# A nanobody against a Frateuria DUF3887 protein

The target was a DUF3887 domain-containing protein from an unclassified Frateuria.

Target sequence: MPRLPALLLACLACGAGHASSLAAPCAGKASRLSETLAAHDYRGANAQLGVTMRIMFSPEQLQSNWESLTAAYGAYRSHAEAAVASDDGKDVIVRVPLSFAKGTKTLQVACSADGNGDISSLAFL

Starting nanobody (both chains numbered sequentially, without an antibody scheme): QVQLQESGGGLVQAGSSLRLACAATGSTSNIAIMGWYRQAPGKQRGMVAIILRDGKIYYADSVKGRFTISRDNAKNTVYLQMNSLKPEDTATYYCHALARMKDSRYYGYRAYWGQGTQVTVSS

The two are predicted to dock like this:
Amino acid sequence: MPRLPALLLACLACGAGHASSLAAPCAGKASRLSETLAAHDYRGANAQLGVTMRIMFSPEQLQSNWESLTAAYGAYRSHAEAAVASDDGKDVIVRVPLSFAKGTKTLQVACSADGNGDISSLAFL
Amino acid sequence: QVQLQESGGGLVQAGSSLRLACAATGSTSNIAIMGWYRQAPGKQRGMVAIILRDGKIYYADSVKGRFTISRDNAKNTVYLQMNSLKPEDTATYYCHALARMKDSRYYGYRAYWGQGTQVTVSS
Repeated sequence: MPRLPALLLACLACGAGHASSLAAPCAGKASRLSETLAAHDYRGANAQLGVTMRIMFSPEQLQSNWESLTAAYGAYRSHAEAAVASDDGKDVIVRVPLSFAKGTKTLQVACSADGNGDISSLAFL
Repeated sequence: QVQLQESGGGLVQAGSSLRLACAATGSTSNIAIMGWYRQAPGKQRGMVAIILRDGKIYYADSVKGRFTISRDNAKNTVYLQMNSLKPEDTATYYCHALARMKDSRYYGYRAYWGQGTQVTVSS
């Protein structure tokens, strides 16, 4: 290993310092949301959302949305690591690729600094 | 896109009243929820009152009976009537809207925030 200036730094120069304090918590919430949906824990999924989002995405609506995915794409298999798609310091967008028997869908969430970092947007792409 | 503009903040004595207004412009037909959050120094932003498109209203426990949210649909404006103000109501008050994103198979919502208006209640 010693001859790898692999710390090359190139990674260090990538501006890793631009990630906001929202990024890691938002990625965690996105992963937990996907895990609770896959476990059919729709109350737990609802609890990951900000207050107004919890009203719009009732446990019953989350169940209906999830069942529409499994009806269309077959049984859920796994999710990939949550990835930050965008981070402008006010909003963080995170994507979680979901694998089903017949295809993939991506869970996208946004977390907003103005909303205490809570999930403020939810979509399946 | 939705833009939110607050007005009506100020400095008042404890026991006084204030009325806040928030006008929404832009893609307002997609707004499902409008309302008010507040943030005091050193605290997280918390919900105060929200009103849904169907007229259902939710309040934080700390303001029930003192604050009233109302809406003028013709103007796309929500109001917060704040009565019996206390020093602990001192905060920046932010207008909030939750608007539907367009997706024909699945739905999502996006939050919008105003820049805030200061309310200071002196004892």

All structures and binding effects here were computed rather than measured, and may be mistaken.

## The far end of CDR3

The first candidate, Y109R, was predicted to diminish binding. The nanobody's Tyr109, in CDR3, had rested against target Met56 and Phe57, with a backbone hydrogen bond to Ser121. Arginine gave no reliable placement to inspect, but a charged group probably suited that greasy patch poorly.

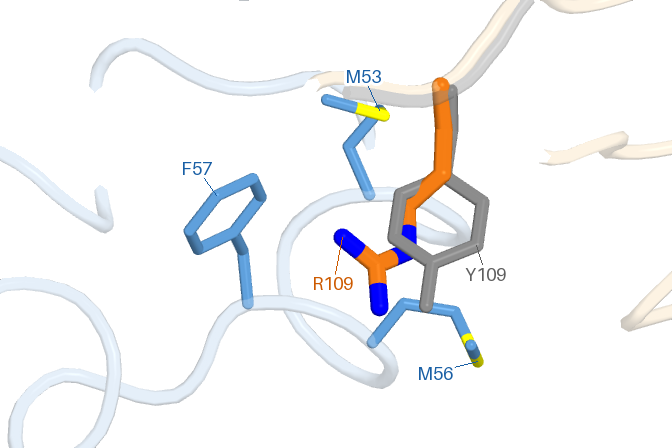
Y109R beside target Met53, Met56 and Phe57, with the old side chain gray, the new one orange and target residues blue. These views use one predicted model apiece and draw its polar contacts as dashes; the text follows the consensus of the predictions, so the two can differ.

With R110H, predicted affinity increased greatly. Arg110 had formed a salt bridge with target Asp91, whereas histidine lay against Ser121 and hydrogen-bonded to it. Nanobody Met101 also reached target Ala123, and Tyr109 paired its backbone with that of target Leu122. The compact ring may have let CDR3 settle along this strand, and the candidate became the running best.

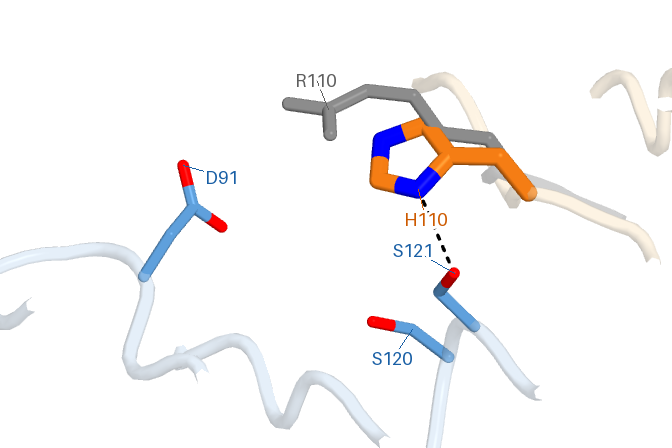
R110H with target Asp91, Ser120 and Ser121.

Y107D came out behind in the prediction. Tyr107 of CDR3 had leaned on target Phe57 and Asn65; aspartate made only a backbone hydrogen bond with Phe124. Nanobody Tyr37 gained a hydrogen bond to target Thr52, but Ile33, Ile50 and Met101 lost their respective contacts with target Ile55, Thr52 and Ala123. A short, charged side chain was apparently a poor neighbor for Phe57.

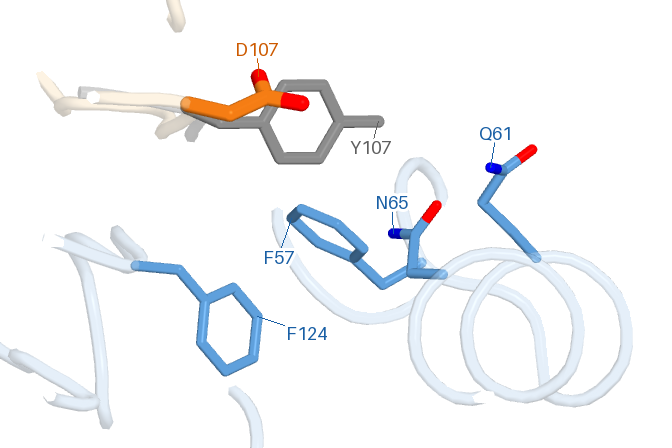
Y107D with target Phe57, Gln61, Asn65 and Phe124.

The predicted effect of Y109N was strongly negative. Tyrosine had both covered target Met56 and Phe57 and bonded through its backbone to Ser121 and Leu122. Asparagine, like arginine, left the pose uncertain, which suggested that this position needed a large, mostly nonpolar side chain.

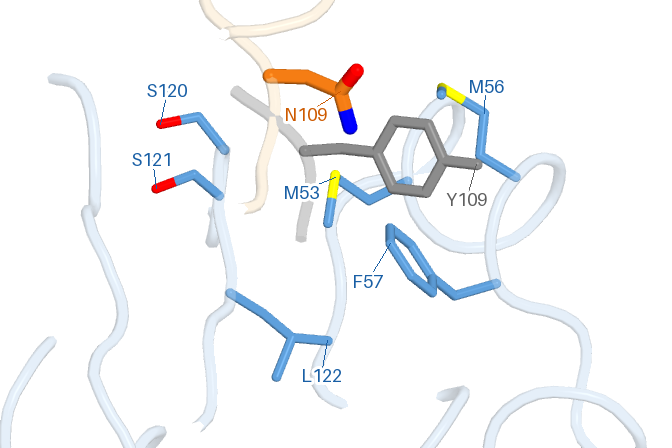
Y109N with target Met53, Met56, Phe57, Ser120, Ser121 and Leu122.

## CDR2 and the middle of CDR3

I50Q was predicted to weaken binding sharply. Ile50, in CDR2, had sat against Thr52 on a target helix, and glutamine kept that contact while adding a hydrogen bond. Nanobody Tyr37 also bonded to Thr52, and Arg105 to target Ser86 and Asp88. However, His96 lost its bond to Thr52, His110 its bond to Ser121, and Met101 its contact with Ala123. The new polar contacts seemed to displace more useful ones.

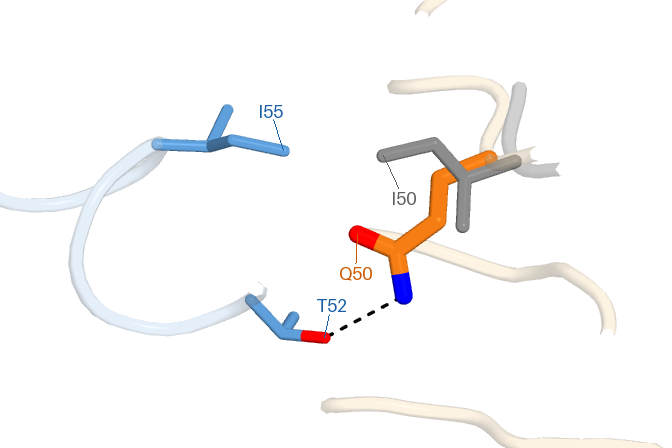
I50Q with target Thr52 and Ile55.

Predicted affinity also fell steeply with G108N. Gly108 of CDR3 had only grazed target Phe57, Leu122 and Ala123. Asparagine pressed against Ala123, while nanobody Met101 lost its hold there. The loop may have needed glycine's small size or its backbone freedom.

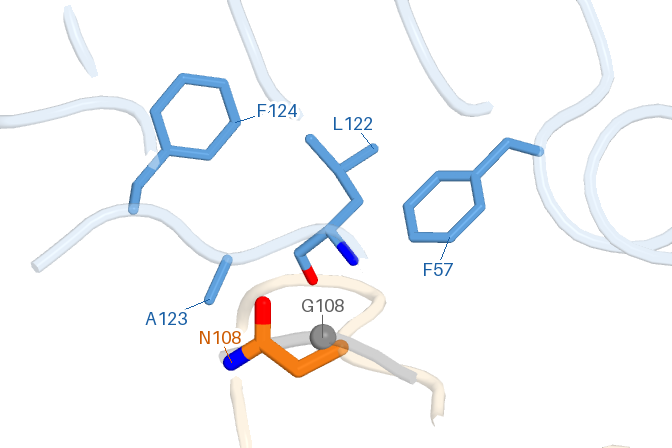
G108N with target Phe57, Leu122, Ala123 and Phe124.

R105H left predicted binding essentially unchanged and was not kept. Arginine at this CDR3 position had just brushed target Phe124, and histidine just brushed target Lys105, so neither appeared to contribute much.

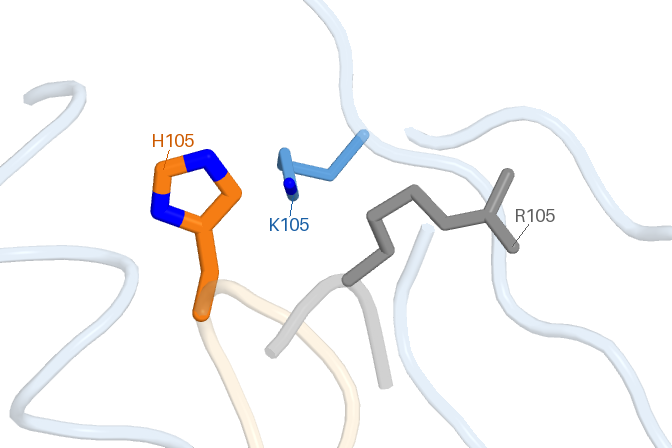
R105H near target Lys105, with the old binder overlaid on the new pose.

Y107R was predicted to diminish binding. Tyrosine's contacts with target Phe57 and Asn65 gave way to faint ones with Leu122 and Ala123, and nanobody His110 lost its hydrogen bond to Ser121. Both charges had now fared poorly here, hinting at a preference for a neutral side chain.

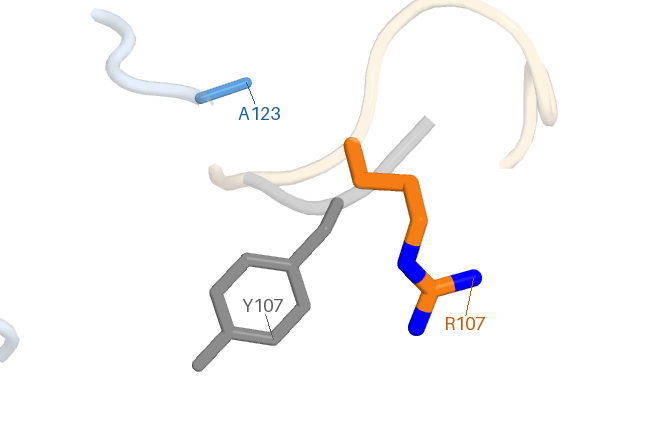
Y107R near target Ala123, with the old binder overlaid on the new pose.

Y58R came out ahead in the prediction and joined R110H in the running best. Tyr58, in CDR2, had lain against target Ile55, while arginine only skimmed Val51. Nanobody Tyr107 gained a hydrogen bond to target Gln61, but the contacts offered no clear explanation for the gain.

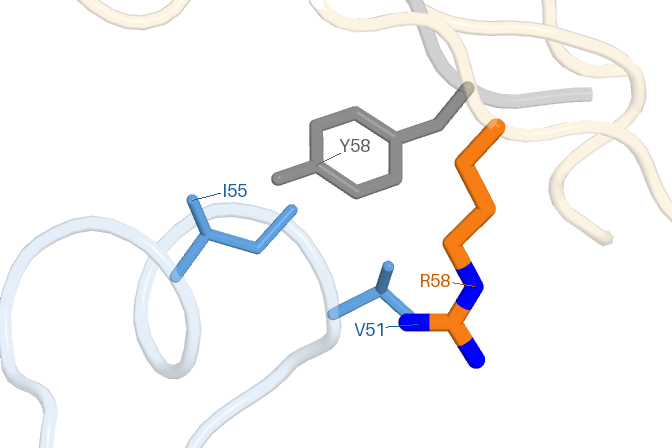
Y58R with target Val51 and Ile55.

## CDR3 between the target's helices and strand

For Y106G, the predicted effect was strongly negative. Tyr106 had rested on target Phe124, whereas glycine merely approached target Gln108, Ala123 and Leu125. Nanobody Arg105 gained a backbone bond to Gln108, but Tyr107 let go of target Phe57 and Gln61, and Trp113 of Gly115. Removing the ring probably cost nonpolar contact and loosened the loop.

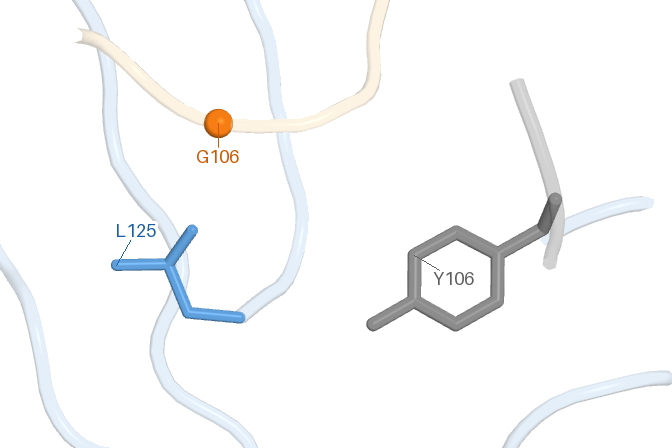
Y106G near target Leu125, with the old binder overlaid on the new pose.

Y107M made no appreciable difference to predicted affinity, and tyrosine stayed. Methionine gave up the close contacts with target Phe57, Gln61 and Asn65, including the Gln61 hydrogen bond, and only grazed Phe57, Leu122 and Ala123. Those tyrosine contacts thus looked dispensable, so charge may have been the real trouble with the earlier swaps here.

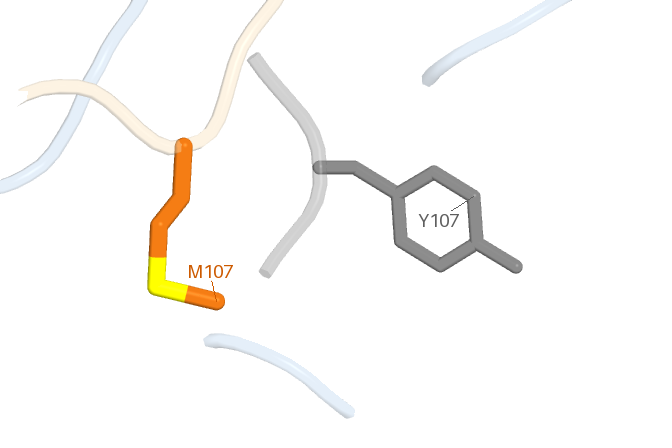
Y107M, with the old binder overlaid on the new pose and no target residue close enough to draw.

H96K was predicted to weaken binding. His96, at the base of CDR3, had nestled against target Thr52 and hydrogen-bonded to it. Lysine instead formed a salt bridge with Asp114, and the pose shifted. Nanobody Arg100, Met101 and Tyr106 found new contacts, but Ile33 left target Thr52, Gln44 left Asn116, and Arg45 lost its bond to the Asp114 backbone. The salt bridge apparently did not repay that disruption.

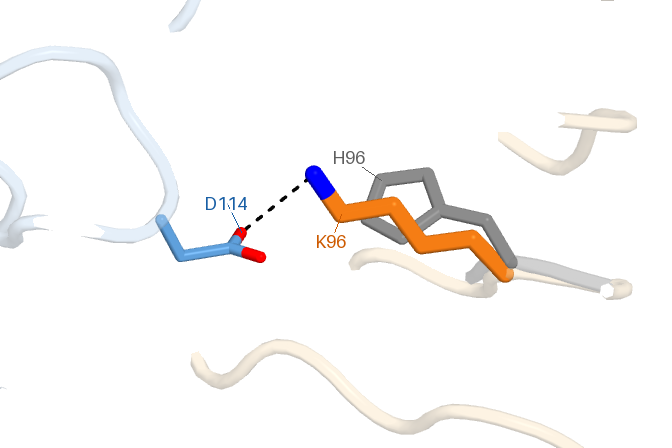
H96K with target Asp114, with the old binder overlaid on the new pose.

Y107D, now made with Arg58 present, came out far behind in the prediction. Aspartate lost tyrosine's contacts with target Phe57, Gln61 and Asn65 and stayed only loosely near Leu122 and Ala123. Methionine had shed much the same contacts without penalty, again implicating charge.

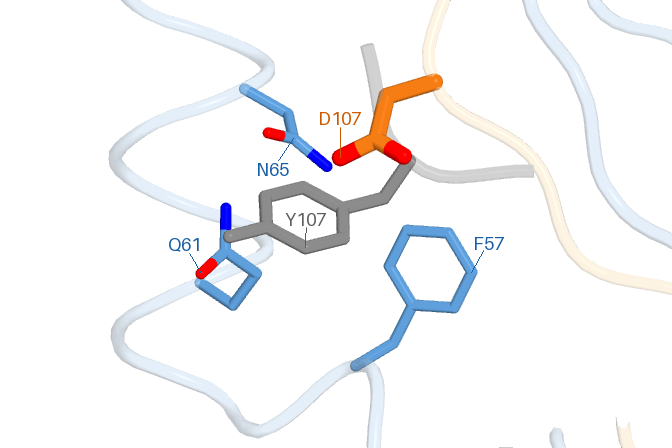
Y107D with target Phe57, Gln61 and Asn65.

The predicted effect of Y106F was neutral, so it was not carried forward. Phenylalanine kept tyrosine's contact with target Phe124 and added Ser68 and Leu69. The hydroxyl seemed unnecessary, and the extra contacts brought no evident benefit.

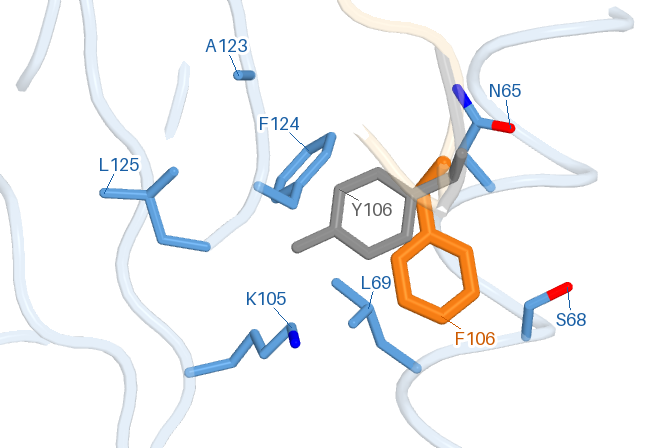
Y106F with target Asn65, Ser68, Leu69, Lys105, Ala123, Phe124 and Leu125.

With R105Y, predicted affinity held steady and the running best stood. Neither arginine nor tyrosine kept a lasting contact with the target. Nanobody Tyr107 lost its hydrogen bond to target Gln61, another sign that this bond mattered little.

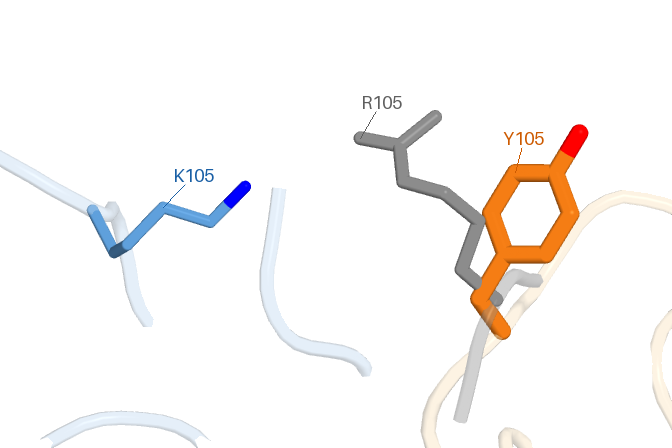
R105Y near target Lys105.

Y106P was predicted to boost binding greatly and became the running best. Proline retained tyrosine's contact with target Phe124 and also fitted against Asn65 and Leu69. Nanobody Ser104 now touched target Ala123, and both Ser104 and the Arg105 backbone hydrogen-bonded to the backbone of Phe124, although Tyr107 released Phe57 and Gln61. Since glycine had fared badly and phenylalanine no better than tyrosine, proline plausibly supplied nonpolar contact while holding the loop in a shape that paired with the strand.

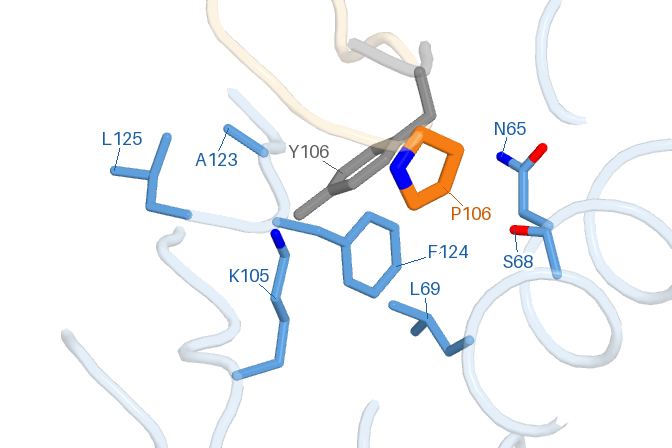
Y106P with target Asn65, Ser68, Leu69, Lys105, Ala123, Phe124 and Leu125.

## The whole interface

The best design overall carried Y58R/Y106P/R110H. It came out far ahead of the starting nanobody in the prediction, with a confidently modelled interface.

Final nanobody: QVQLQESGGGLVQAGSSLRLACAATGSTSNIAIMGWYRQAPGKQRGMVAIILRDGKIRYADSVKGRFTISRDNAKNTVYLQMNSLKPEDTATYYCHALARMKDSRPYGYHAYWGQGTQVTVSS

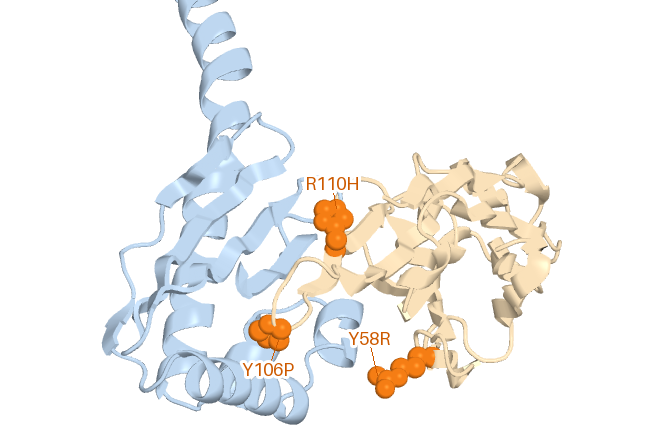
The final complex, with the target pale blue, the nanobody pale orange and the changed side chains as orange spheres.

The predictions favored a binder that covered the target's largely nonpolar patch of Thr52, Met53, Ile55, Met56 and Phe57. Nanobody Ala32, Ile33, Ile50, Leu52, Leu98 and Tyr109 did this, though only positions 50 and 109 among them were varied. His96 hydrogen-bonded to Thr52, and Arg58 lay against Ile55 in the final model. At the framework edge, the untested Gln44, Arg45 and Trp113 met the target loop at Asp114 and Asn116.

They also favored running CDR3 along the target strand from Ser120 to Phe124, with backbone hydrogen bonds from nanobody positions 105, 109 and 111. The preferred residues were proline at 106, an uncharged tyrosine or methionine at 107, glycine at 108, a large aromatic at 109 and histidine at 110, while the side chain at 105 mattered little. The swaps to avoid, by these predictions, were polar replacements at 50 or 109, lysine at 96, glycine at 106, either charge at 107 and asparagine at 108.